The binder, an antibody Fv, covers the end of a helix and the adjoining loop on an HMA domain-containing protein from Pseudomonadota. All structures and binding effects described here are computed rather than measured. Residues are numbered sequentially along each chain, not by an antibody numbering scheme.

Target: MNIADIMLHVPADLSTKDRDNIERDIQGCDGVVSVHFSKVDAHLLEVAYDPQVVDSDTLRRHVAERGLAVSKIGL

Starting design: VH: QVQLQESGPGLVAPSQSLSITCTVSGFSLTSKNVNWVRQPPGKGLEWLGMIHYLRPNQYNSALKSRLSISKDNSKSQVFLKMNSLHTDDTARYYCARDDLLIMDYWGQGTTVTVSS VL: DIVLTQSPASLSASVGETVTITCRASGNVGNDLAWYQQKQGKSPQLLVYYGSRLKDGVPSRFSGSGSGTQYSLKINSLQPDDFGSYYCQHGYTWPSTFGGGTKLEIK

Predicted starting complex, target first:
């Protein structure tokens, strides 16, 4: 099984409820292994995924379509 | 089946406000965003804005001070309001469903003429 | 704001010809570049999304290509039904923007 990681930069002013909803929604996407907001930096959403099932652009789009400014970092 | 339908005033005087309603069916406004786009006669498409379910709306930078978009989820309606109309605001106005940052379904559009 | 510049603004072609329309972005739009067709008097319709993916039901003589800031729409073997206007659009950053359009006319 191949596992890739992506870091998504998001707004830091999301509520706890919003962050939980985003994590739940992204965890439900095919190919996502894990998703967590960083405990260190409120701007960072960490996603581990199977790149044979989903790509990082699709993961970015799922977060961005919620009306958020989202960019990919470090991959 | 996904459908969007615009309804607007037809003719409006300059300096007044424009209000257009987009009625949607076949999807929920709590799960999909909606875009507004206009097209002046004989000209190209101009993106106006998008209503979001999580964050504040996004707007065309040049029109931002005159635009507001709102919705009523229970009525499946999205509303476009534009203040301080000019004759240059004469256009066909469309609403379109957003799906992962593309506009996959469009309404038929409604023409608004701004004239004395 | 990212500006999309389409070329040409208009072109005339005959049925059976192959044409290419280009869209240049002022900044990277990733693969979030779409193409829409608008026939006279009708609403726009999605043809190509994410740079090169064909919407279901679109004939395979249409193809999209490109990356970064340079994108193209190619129409092989033009049919009478293909004449109209074509627009590129990006959804990579906010605000979303459209290109200026390309009018494709019968020669």

Trial 1 combines heavy-chain L to V at position 101 with light-chain D to G at position 32. L101 lies against the target's R61, A64 and E65, while D32 forms salt bridges with its R60 and R61. For this binder, the pair is predicted to hinder binding severely, and no reliable bound structure emerges. Lost charge pairing and reduced packing could each contribute. Both replacements are discarded.

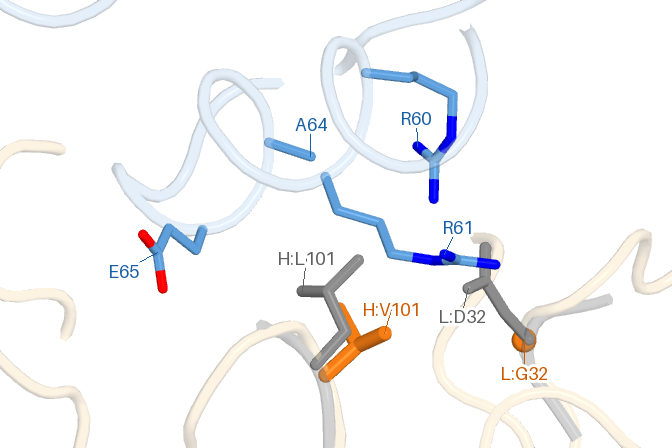
Heavy-chain L101V and light-chain D32G are overlaid on the earlier pose near target R60, R61, A64 and E65, with old side chains gray, new ones orange and target residues blue. Only one of the repeated predictions is pictured each time, with dashes for its possible hydrogen bonds; the text follows the consensus of the predictions, so the two can differ.

Trial 2 replaces heavy-chain H with S at position 52, where the histidine only grazes the target's R66 and G67. The predicted verdict is stabilizing. Serine hydrogen-bonds to the R66 backbone, probably because a small polar group can approach the main chain closely. It enters the working design.

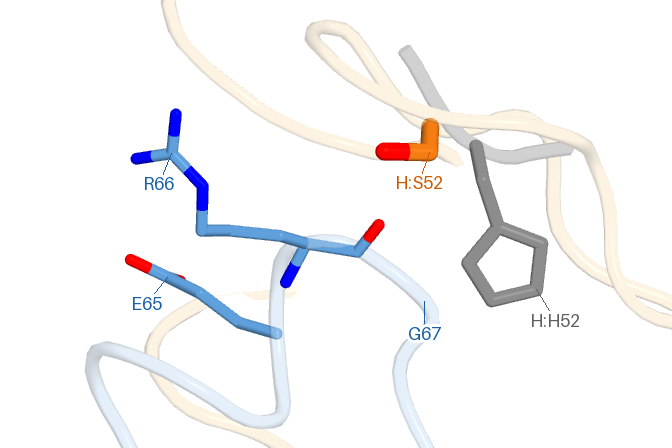
Heavy-chain H52S is shown with target E65, R66 and G67.

Trial 3 tests heavy-chain L to P at position 54, where the leucine rests on the target's R66. The replacement makes predicted binding stronger and is kept. Proline only brushes target D18 and R66, so the contacts do not explain the gain.

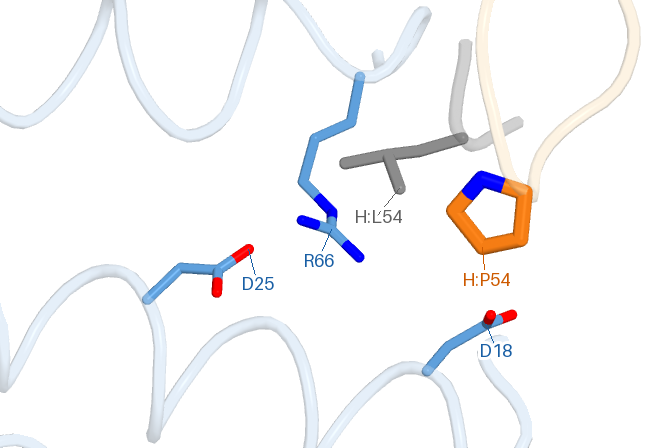
Heavy-chain L54P is shown with target D18, D25 and R66.

Trial 4 introduces light-chain W to I at position 94. The tryptophan covers the target's G67 and hydrogen-bonds to its L68 backbone. The variant roughly matches the working design in predicted binding. Isoleucine makes only faint contact, and heavy-chain Q58 loses a hydrogen bond, but new contacts from heavy-chain P54 and R55 may compensate. W94 stays.

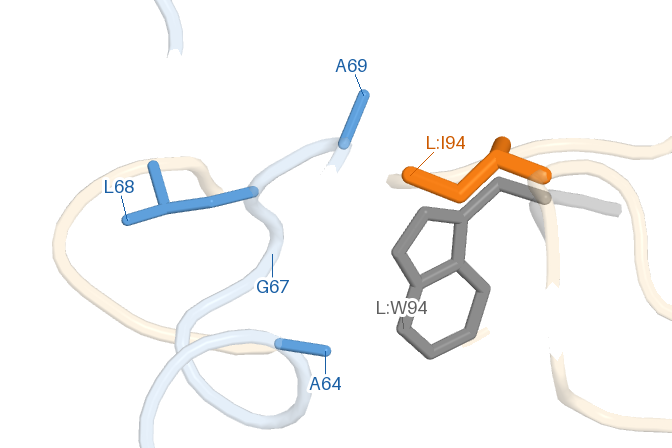
Light-chain W94I is shown with target A64, G67, L68 and A69.

Trial 5 changes heavy-chain S to R at position 52, the serine bonded to the target's R66 backbone. The modelled interface is less stable. Arginine leans on R66 without that bond, and probably suits the spot poorly as a large cation beside another arginine. S52 is retained.

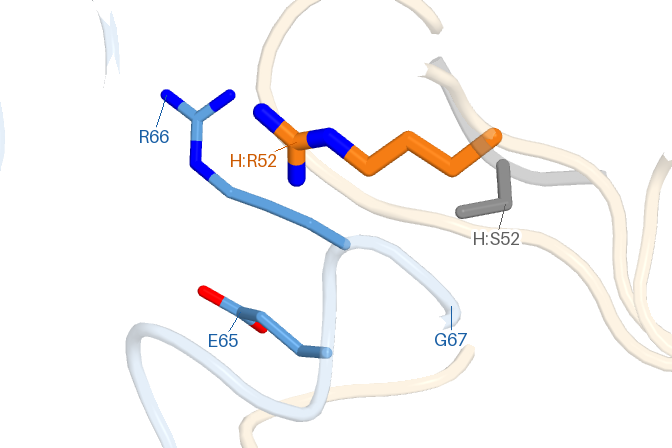
Heavy-chain S52R is shown with target E65, R66 and G67.

Trial 6 pairs heavy-chain P to T at position 56 with light-chain G to T at position 91. The proline has no consistent target contact, and the glycine skims the target's R60. Predicted binding comes out stronger than for the working design. T56 sits against target G67 and makes a backbone-to-backbone hydrogen bond with R66, while T91 remains peripheral. Removing proline frees a backbone NH, which may help, but neither replacement is tested alone. Both are carried forward.

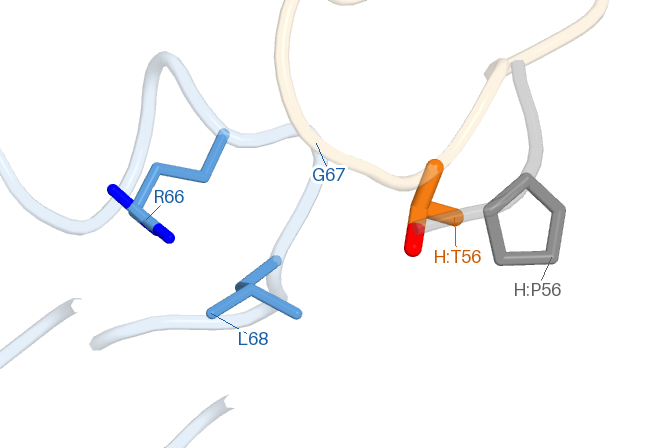
Heavy-chain P56T is shown with target R66, G67 and L68.

Trial 7 makes heavy-chain T to G at position 56, removing the side chain that meets the target's G67. The replacement is predicted to be binding-neutral. Glycine keeps only a glancing contact with target R66, which suggests that threonine's contacts are dispensable. The working design keeps T56.

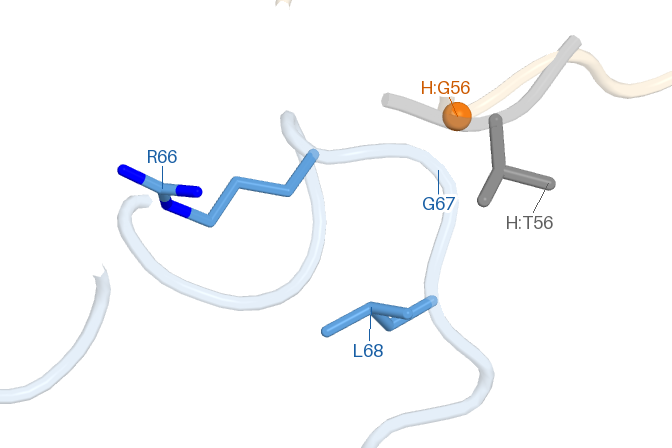
Heavy-chain T56G is shown with target R66, G67 and L68.

Trial 8 tests light-chain D to R at position 32, the aspartate paired with the target's R60 and R61. The computed effect is strongly destabilizing, and the complex cannot be modelled with confidence. A positive charge facing two arginines presumably turns attraction into repulsion. Together with trial 1, this points to a need for the acid, and D32 stays.

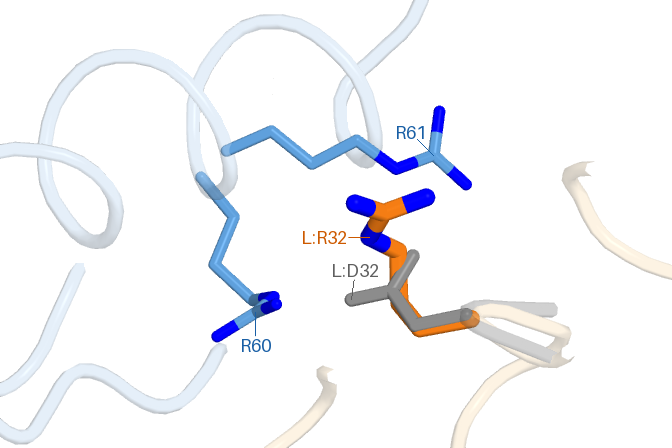
Light-chain D32R is overlaid on the earlier pose beside target R60 and R61.

Trial 9 introduces light-chain Y to E at position 50, where the ring lies against the target's R61. This leaves predicted binding about the same. Glutamate preserves the packing and adds a salt bridge to R61, and heavy-chain Y53 and T56 gain contacts. The cost of desolvating a new charge may offset these gains. It is not adopted.

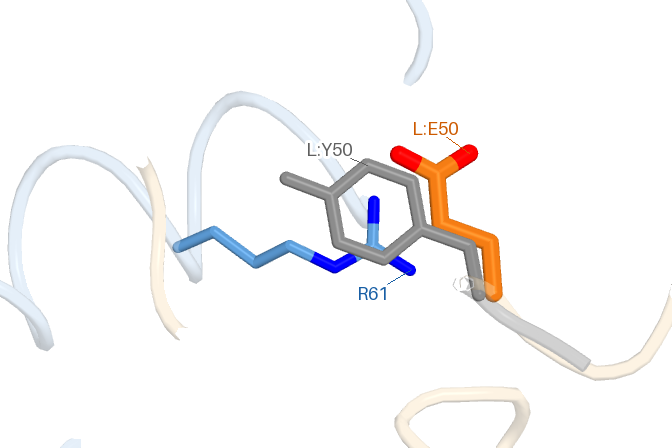
Light-chain Y50E is shown with target R61.

Trial 10 changes light-chain N to R at position 31, which is in marginal contact with the target's R61. The variant is predicted to be level with the working design. Arginine is equally marginal, so this position probably lies too far out for its charge to matter. N31 remains.

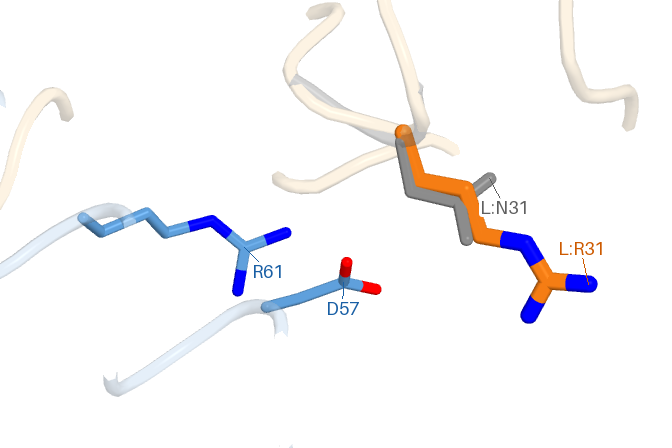
Light-chain N31R is shown with target D57 and R61.

Trial 11 combines heavy-chain P to Y at position 54 with light-chain Y to H at position 50. The old residues rest on the target's R66 and R61, respectively. The modelled interface is about as stable as before. Y54 reaches target D18, N21 and R66, hydrogen-bonding to D18, and H50 hydrogen-bonds to R61. The added contacts bring no evident net benefit, and neither replacement is kept.

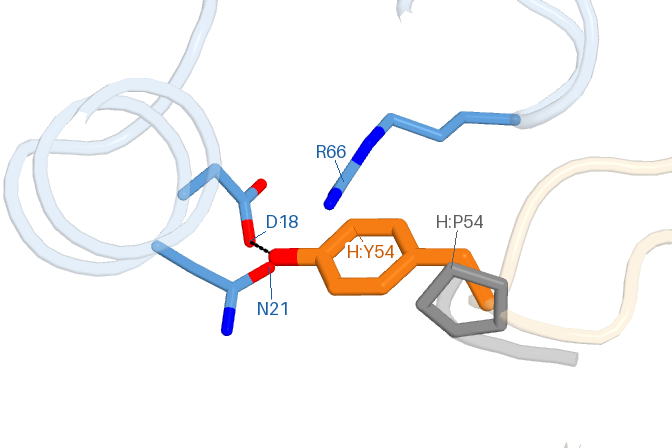
Heavy-chain P54Y is shown with target D18, N21 and R66.

Trial 12 tests heavy-chain R to G at position 55, where the arginine forms a salt bridge with the target's D18. Computed binding comes out stronger, and G55 joins the working design. Glycine has no lasting target contact, but heavy-chain Y53 now hydrogen-bonds to target D25 and lies against E65, while heavy-chain M50 meets G67. Glycine may let the loop settle into a fit worth more than the salt bridge.

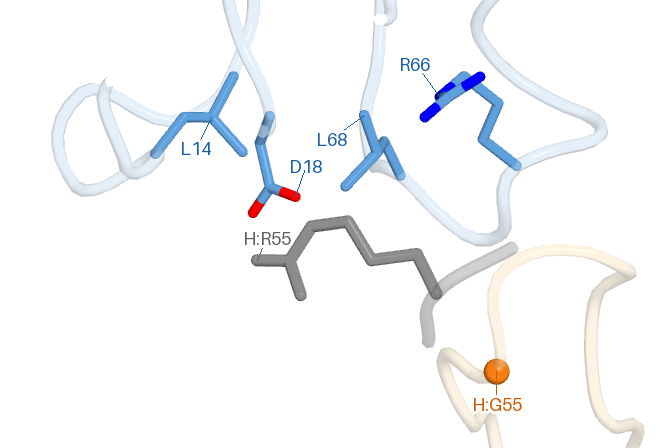
Heavy-chain R55G is shown with target L14, D18, R66 and L68.

Trial 13 introduces heavy-chain L to Y at position 100. The leucine nestles among the target's R61, H62 and E65, and its backbone hydrogen-bonds to E65. The replacement is predicted to hinder binding. Tyrosine keeps the packing and bonds to target H62 and the T58 backbone, but the E65 bond disappears, as does that between heavy-chain Y53 and target D25. The larger ring may shift the fit, and L100 stays.

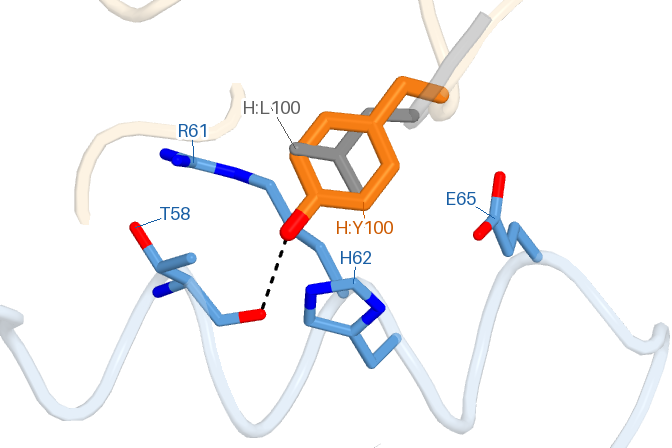
Heavy-chain L100Y is shown with target T58, R61, H62 and E65.

Trial 14 changes heavy-chain P to V at position 54, next to the target's R66. The predicted verdict is neutral. Valine packs there too, so proline's rigidity appears unnecessary. Heavy-chain Y53 loses its bond to target D25 without evident cost, so that loss alone is unlikely to explain trial 13. P54 is retained.

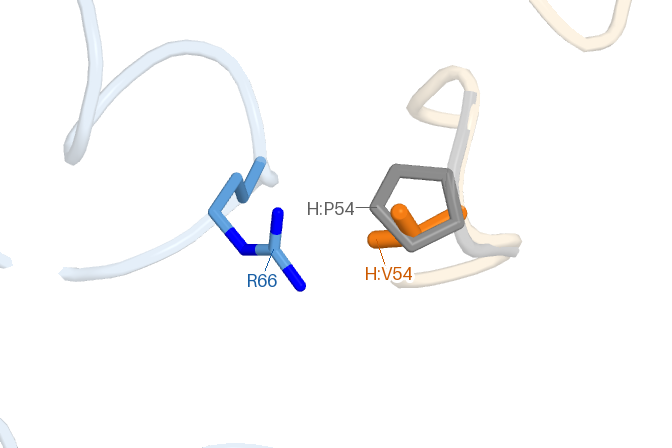
Heavy-chain P54V is shown with target R66.

Trial 15 makes heavy-chain Q to L at position 58, where glutamine contacts the target's G67 and hydrogen-bonds to its backbone. Expected binding is little changed. Leucine keeps the contact without the bond, and a new bond from light-chain W94 to the target's A64 backbone may help balance the loss. Q58 remains.

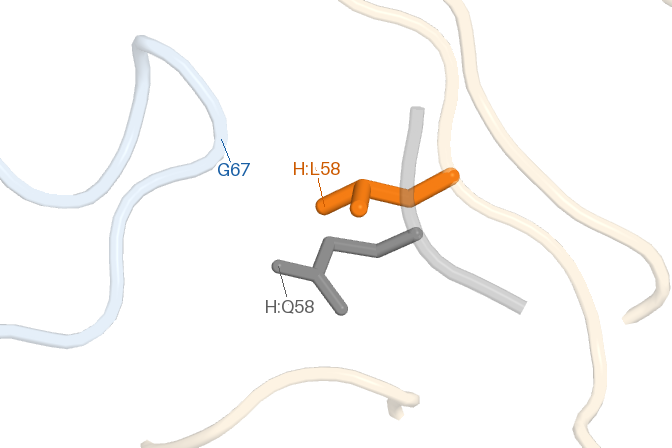
Heavy-chain Q58L is shown with target G67.

Trial 16 pairs heavy-chain S to G at position 52 with light-chain Y to T at position 92. The serine bonds to the target's R66 backbone, and the tyrosine lies along its R60. In the prediction, the variant underperforms the working design. G52 loses the bond, while T92 keeps a backbone hydrogen bond to R60 but loses the packing. Either loss could be responsible, and both replacements are dropped.

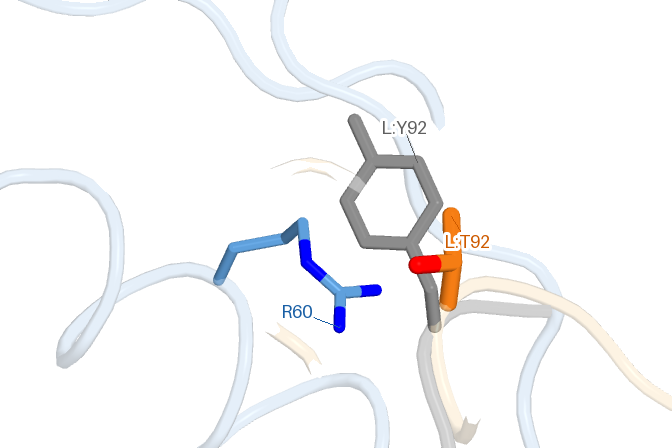
Light-chain Y92T is shown with target R60.

The best design is the one from trial 12, which has a confidently modelled interface and is predicted to bind far better than the start. It carries heavy-chain S52, P54, G55 and T56, with light-chain T91.

Final design: VH: QVQLQESGPGLVAPSQSLSITCTVSGFSLTSKNVNWVRQPPGKGLEWLGMISYPGTNQYNSALKSRLSISKDNSKSQVFLKMNSLHTDDTARYYCARDDLLIMDYWGQGTTVTVSS VL: DIVLTQSPASLSASVGETVTITCRASGNVGNDLAWYQQKQGKSPQLLVYYGSRLKDGVPSRFSGSGSGTQYSLKINSLQPDDFGSYYCQHTYTWPSTFGGGTKLEIK

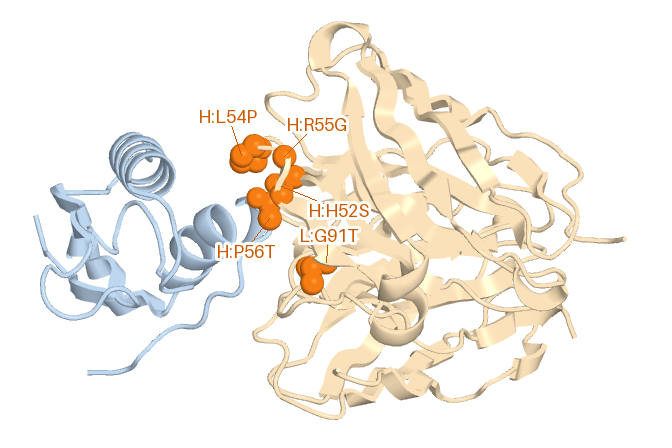
The final complex is shown with the target pale blue, the binder pale orange and the side chains that differ from the start as orange spheres.

Against this target, the predictions favor an acid at light-chain position 32 to meet R60 and R61. They favor leucine over tyrosine at heavy-chain position 100, where it joins L101 in covering the target helix from R61 to E65. Light-chain Y92 adds packing on target R60, although its contribution is not isolated. Near the target's R66 and G67, the preference is for a small hydrogen-bonding residue at heavy-chain position 52, glycine at 55 and, less certainly, something other than proline at 56. Heavy-chain positions 54 and 58 and light-chain positions 31, 50 and 94 tolerate alternatives. The main things to avoid are a positive charge at light-chain position 32, bulk at heavy-chain positions 52 and 100, and the assumption that an extra hydrogen bond or salt bridge will improve predicted binding.